The binder covers a surface of a bacterial cupin domain-containing protein where strands bearing hydrophobic and polar side chains meet a set of loops.

Target sequence: MEQLVEVINLWADEEGVSHFRDIKIPLNAHPMGGALSEPLKTSGLWFRQTEENQDLGWHPAPRRQLVVTLSGGVAELTASDGEARLIHPGDIVLVEDTFGQGHKSKAFDGLPRNSIFIALED

Starting minibinder, 64 residues: NMREKLKKEVAELLEKLAREWKELVNSGAPEEEREKKLREYVAVLQEARKAGLDEAVNPFQPII

The binder's second helix lies along the target loop from Leu56 to Arg63, while its C-terminal tail reaches the strand residues Trp46, Val67, Leu77, Val95 and Phe117. All structures and outcomes here come from comparing computed models, not from measurement. Each round mutates the parent, the best design so far.

## Round 1: positions 39 and 54

The binder receives glutamine in place of Arg39, which hydrogen-bonds to the backbone of target Gly100, and proline in place of Asp54, which has no stable target contact. The modelled interface deteriorates, and the parent stays. The variant cannot be placed reliably; a lost hydrogen bond or a proline disturbing the third helix could be responsible.

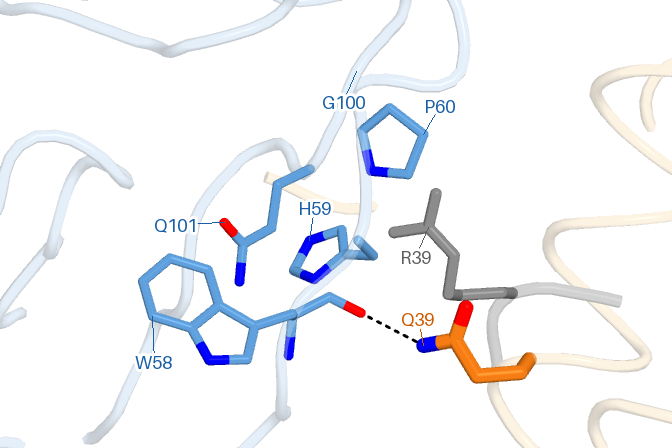
Glutamine (orange) in place of binder Arg39 (gray), with target residues including Gly100 and Gln101 in blue. Dashes in these pictures mark polar contacts in a single prediction; some don't hold up in repeat predictions, and the text doesn't count them.

## Round 2: positions 58 and 64

Glutamate goes in place of Asn58, which lacks a steady partner, and phenylalanine in place of Ile64, which rests against target Val67, Leu77, Val95 and Phe117. The pair is predicted to strengthen binding and is carried forward. Glu58 lies against target Trp46 and forms a backbone hydrogen bond to it. Phe64 keeps the hydrophobic contacts, adds target Val93, and bonds through its backbone to target His59 and His103. Either mutation could account for the gain.

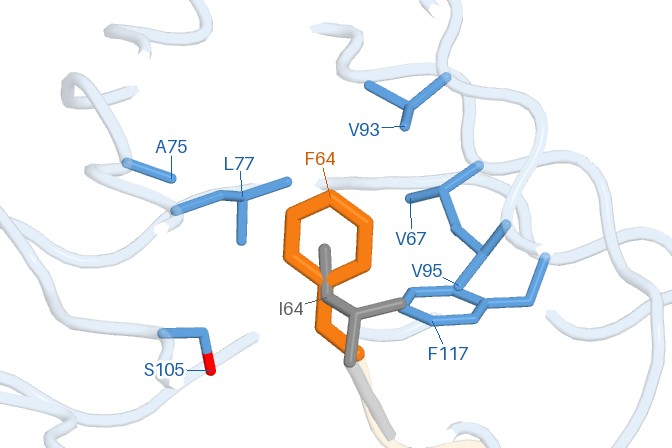
Phenylalanine in place of binder Ile64, with target Val67, Leu77, Val93, Val95 and Phe117.

## Round 3: positions 35 and 62

This round puts leucine in place of Glu35, which touches target Gly57 and Trp58 and bonds to the latter's backbone, and glutamate in place of binder Pro62, which contacts target Trp46 and Phe117. The modelled interface deteriorates sharply, and neither is kept. No dependable pose emerges, though a flexible, charged residue may be a poor substitute for proline beside aromatic rings.

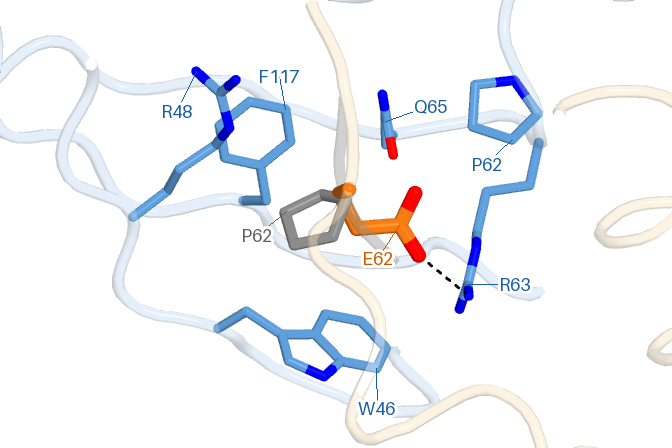
Glutamate in place of binder Pro62, with target Trp46, Arg48 and Phe117.

## Round 4: positions 35 and 62

The same residues, with the same partners, change differently: tryptophan in place of Glu35 and tyrosine in place of binder Pro62. Predicted binding weakens greatly, so the parent stands. Trp35 still meets target Gly57 and Trp58, but without the hydrogen bond. Tyr62 makes a backbone bond to target Arg48 yet loses the packing against Trp46 and Phe117, suggesting that it fits less well than compact proline, although both mutations may contribute.

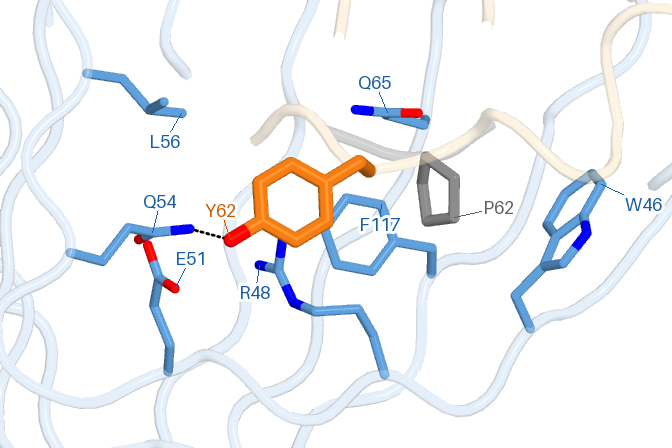
Tyrosine in place of binder Pro62, with target Trp46, Arg48, Gln65 and Phe117.

## Round 5: position 49

Alanine is tried in place of Arg49, which bonds to the backbone of target Pro62, forms a salt bridge with Asp122 and lies against the like-charged Arg63. The modelled interface is about as good as before, and the parent remains. Ala49 only grazes target Pro62 and Arg63, and binder Asp54 gains a salt bridge to Arg63. Binder Val42 loses target Pro62, and Glu58 its bond to target Trp46. Relief from repulsion may offset the lost contacts.

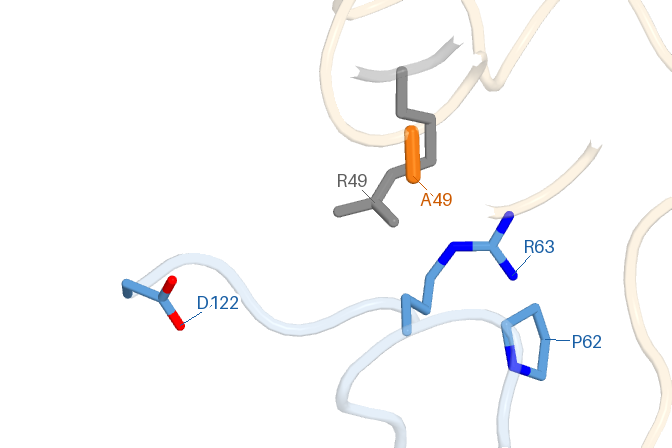
Alanine in place of binder Arg49, with target Pro62, Arg63 and Asp122.

## Round 6: position 49

Methionine goes in place of Arg49, again removing the positive charge beside target Pro62, Arg63 and Asp122. The modelled interface improves, and this design becomes the parent. Met49 nestles against target Pro62 and Arg63. Taken with the alanine result, this suggests that removing the charge helps when enough side chain remains to cover the loop.

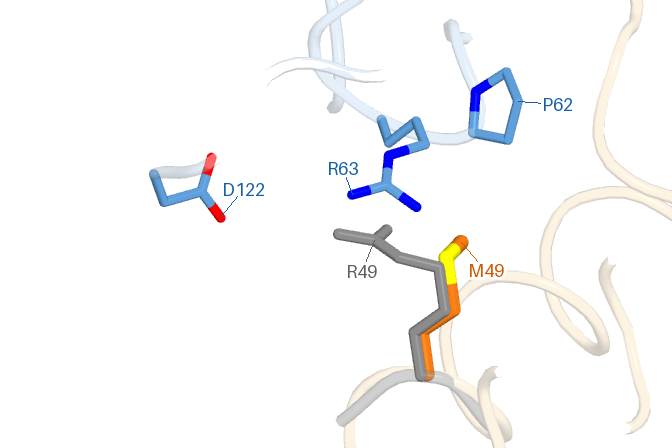
Methionine in place of binder Arg49, with target Pro62, Arg63 and Asp122.

## Round 7: position 42

The mutation is isoleucine in place of Val42, which sits on target His59 and Pro60. Predicted binding is essentially unchanged, and valine stays. Ile42 also reaches target Pro62, but binder Leu45 loses that contact and Leu38 loses target Gly57. The extra methyl group seems merely to redistribute the packing.

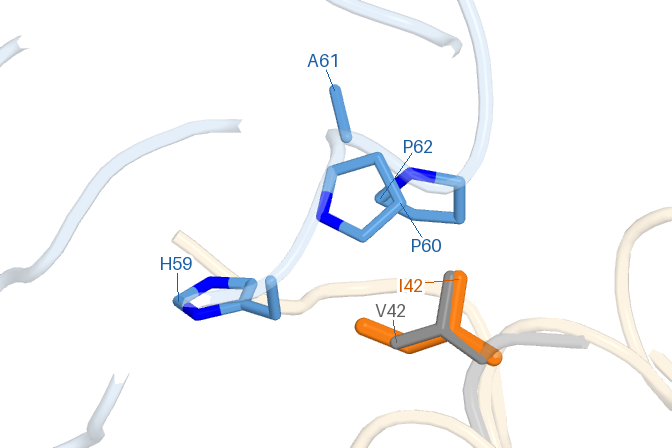
Isoleucine in place of binder Val42, with target His59, Pro60, Ala61 and Pro62.

## Round 8: position 58

Glutamine stands in place of Glu58, whose partner is target Trp46. The modelled interface holds level, and glutamate is retained. Gln58 preserves both the packing and the backbone hydrogen bond, while binder Asp54 gains a salt bridge to target Arg63. The negative charge at position 58 appears dispensable.

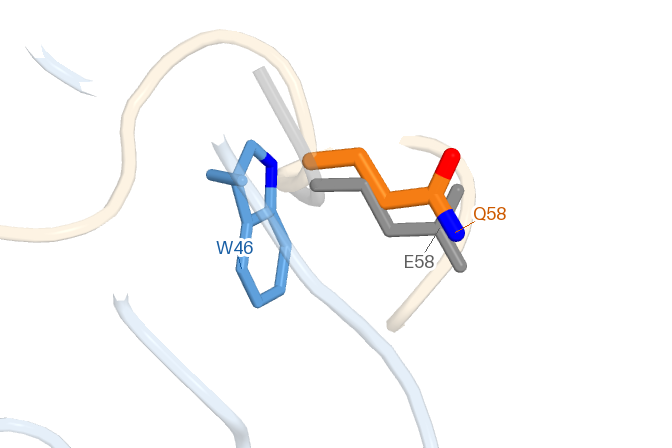
Glutamine in place of binder Glu58, with target Trp46.

## Round 9: positions 46 and 63

The binder takes glutamate in place of Gln46 and leucine in place of Ile63. Both original residues touch target Pro62; Gln46 also bonds to the backbone of target Ala61 and Thr98, and the Ile63 backbone to target Gln65. The pair is predicted to weaken binding greatly and is dropped. With no trustworthy pose, the cause is uncertain. Charged glutamate cannot donate hydrogen bonds as glutamine's amide does, but leucine's different shape may also matter.

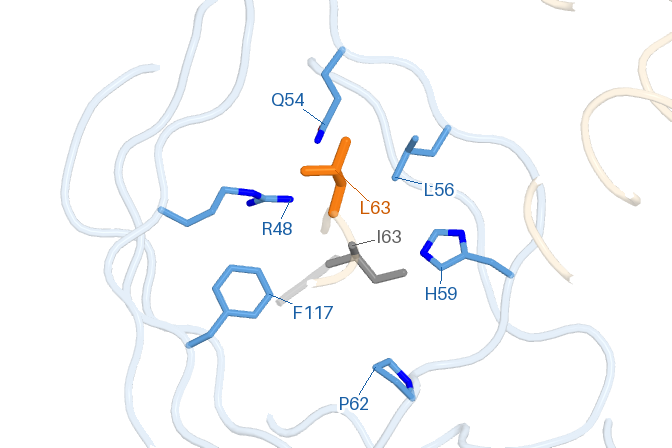
Leucine in place of binder Ile63, with target Arg48, His59, Pro62 and Phe117.

## Round 10: positions 35 and 38

Leucine in place of Glu35, which contacts target Trp58, accompanies tryptophan in place of Leu38, which covers target Leu56, Gly57 and His59. The modelled interface deteriorates, leaving the parent as it is. Trp38 keeps those partners and bonds to the backbone of target Gly57 and Trp58, but Leu35 makes no lasting contact and the binder shifts. Despite new salt bridges elsewhere, binder Trp21 leaves target Leu56, and Arg39 loses its bonds to target Gly100 and Gln101. Accommodating the bulky ring may cost more than it returns.

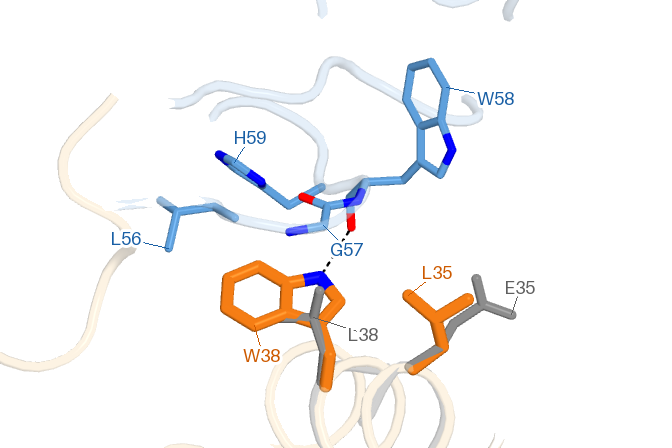
Tryptophan and leucine in place of binder Leu38 and Glu35, with target Leu56 to His59 and the old binder overlaid on the new pose.

## Round 11: positions 35 and 45

This variant has glutamine in place of Glu35, next to target Trp58, and alanine in place of Leu45, which leans on target Pro62. Binding is predicted to weaken substantially, and both are discarded. The binder's position is too uncertain to assign contacts. Alanine may leave the target proline poorly covered, but its effect cannot be separated from glutamine's.

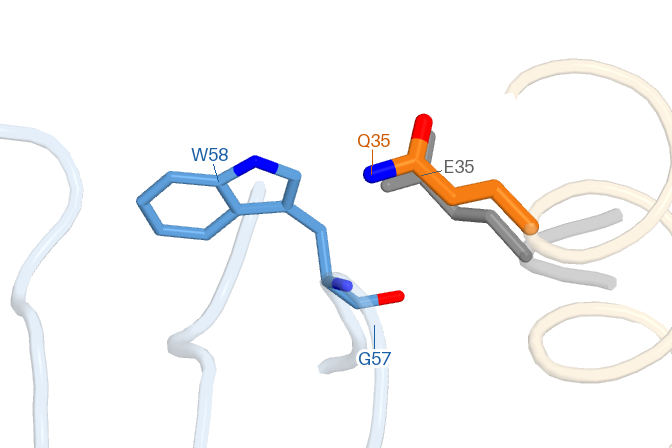
Glutamine in place of binder Glu35, with target Gly57 and Trp58.

## Round 12: positions 61 and 63

Glutamate goes in place of Gln61, which touches target Trp46 and bonds to Arg63, and valine in place of Ile63, which contacts target Pro62 and Gln65. The modelled interface deteriorates, and the parent is kept. Glu61 forms a salt bridge with target Arg48, as does binder Lys22 with target Glu51. Val63 keeps the backbone bond to Gln65 and now meets target His59. However, target Trp46 loses its packing with binder positions 61 and 62 and its bond to Glu58, which plausibly outweighs the new charge pairs.

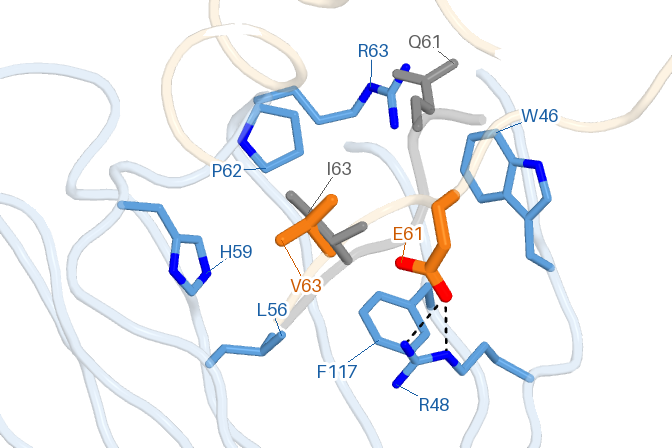
Valine and glutamate in place of binder Ile63 and Gln61, with target Trp46, Arg48, His59 and Arg63.

## Round 13: positions 35 and 42

The mutations are lysine in place of Glu35, beside target Trp58, and phenylalanine in place of Val42, against target His59 and Pro60. They are predicted to weaken binding severely, and neither is adopted. No reliable arrangement is found to explain this; the charge reversal or crowding of the loop by phenylalanine could each contribute.

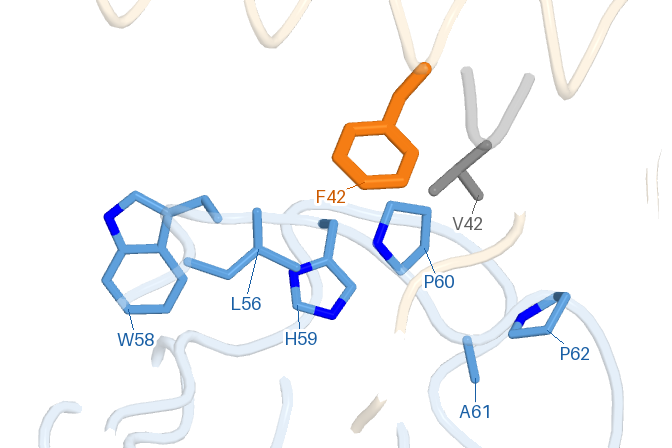
Phenylalanine in place of binder Val42, with target Trp58, His59, Pro60 and Pro62.

## Round 14: positions 63 and 64

The tail receives aspartate in place of Ile63, which contacts target Pro62 and Gln65, and glutamate in place of Phe64, which occupies the hydrophobic pocket around target Val67 and bonds through its backbone to His59 and Ser105. The modelled interface deteriorates greatly, and the parent stands. Both new residues touch target Phe117, but Glu64 leaves the rest of the pocket to pair with target Arg48 and Arg113. Binder Glu58 and Gln61 lose target Trp46, although Pro59 gains it. The cost of burying charge probably displaces the tail.

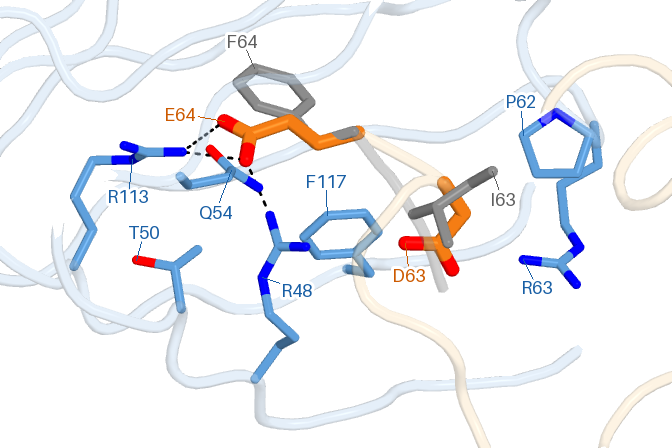
Glutamate and aspartate in place of binder Phe64 and Ile63, with target Arg48, Arg113 and Phe117.

## Round 15: positions 49 and 62

Leucine in place of Met49, which covers target Pro62 and Arg63, is combined with tyrosine in place of binder Pro62, which meets target Trp46 and Phe117 and makes a backbone bond to Arg48. Predicted binding weakens, and the pair is set aside. Leu49 retains only Arg63. Tyr62 lies against Arg48 and Phe117, without Trp46 or the bond. Binder Ile63 loses target Pro62, and Phe64 its bond to target His59. Salt bridges gained elsewhere apparently cannot make up for the poorer fit.

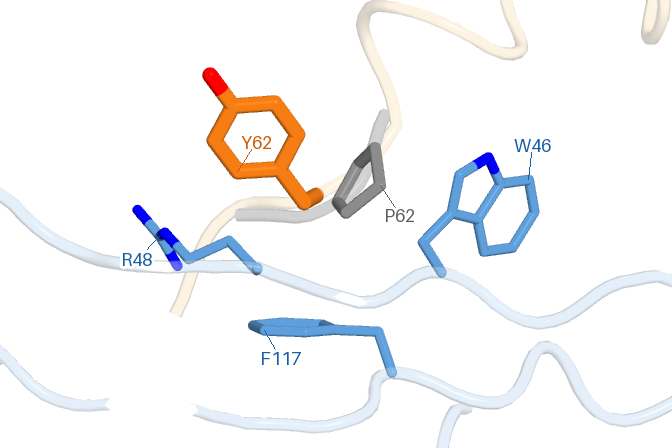
Tyrosine in place of binder Pro62, with target Trp46, Arg48 and Phe117.

## Round 16: positions 45 and 64

Isoleucine goes in place of both Leu45, which touches target Pro62, and Phe64, in the hydrophobic pocket. The modelled interface improves, and both mutations enter the parent. Ile45 only brushes target Pro62, and binder Met49 loses that contact. Ile64 gives up target Val93 and the His59 bond, keeps its other partners and adds packing against His103. These contacts do not readily explain the gain, and neither mutation can be credited alone.

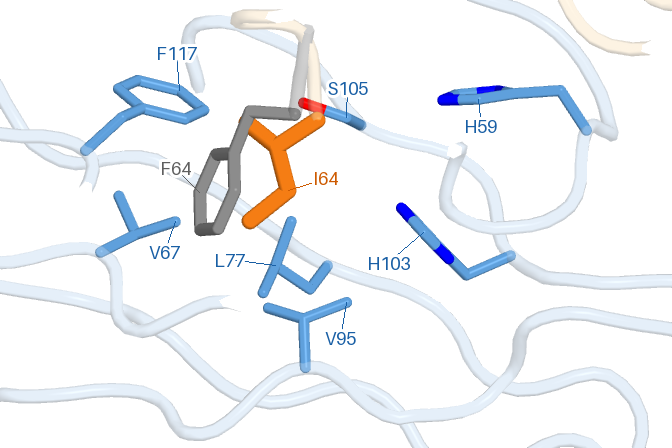
Isoleucine in place of binder Phe64, with target Val67, Leu77, Val95, His103, Ser105 and Phe117.

## Round 17: positions 2 and 58

The binder receives leucine in place of Met2, which has no regular target contact, and phenylalanine in place of Glu58, beside target Trp46. Predicted binding hardly changes, and the parent is retained. Leu2 finds no steady partner, and Phe58 contacts Trp46 as glutamate does, consistent with a tolerant position. Nearby contacts trade off: for example, the backbone bond to target Arg48 passes from binder Pro62 to Ile63.

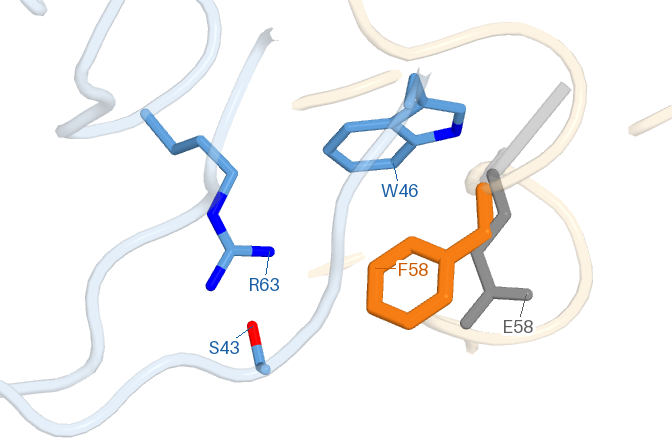
Phenylalanine in place of binder Glu58, with target Ser43, Trp46 and Arg63.

## The resulting design

The best design is that of round 16, whose modelled interface is confidently predicted and much improved over the start. It carries isoleucine in place of Leu45, methionine in place of Arg49 and glutamate in place of Asn58, with position 64 back at isoleucine.

Final sequence: NMREKLKKEVAELLEKLAREWKELVNSGAPEEEREKKLREYVAVIQEAMKAGLDEAVEPFQPII

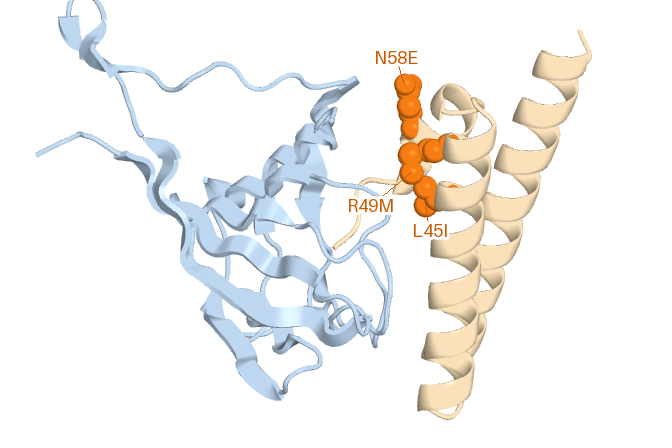
The final complex, with the target pale blue, the binder pale orange and side chains that differ from the start as orange spheres.

## What the target wants from a binder

The predictions favor a nonpolar tail: isoleucine or phenylalanine at position 64 for the pocket of target Val67, Leu77, Val95 and Phe117, isoleucine at 63, and proline at 62 against target Trp46 and Phe117. Binder Gln61 and position 58 also cover Trp46, with glutamate, glutamine and phenylalanine serving similarly at 58.

Along the second helix, they favor moderately sized aliphatic residues at 38, 42 and 45, and a long, uncharged methionine at 49 beside target Arg63. Binder Arg39 and Gln46 supply hydrogen bonds to the target's loop backbones, while Trp21 and Glu35 cover target Leu56 to Trp58. Every variant replacing Glu35, Arg39 or Gln46 fares worse, though always alongside another mutation.

With the same caution about paired mutations, the predictions disfavor acidic residues at binder positions 61 to 64, bulky aromatics at 38, 42 or 62, and alanine at 45. New salt bridges do not appear to compensate for disturbing the packing at target Trp46 or emptying the hydrophobic pocket.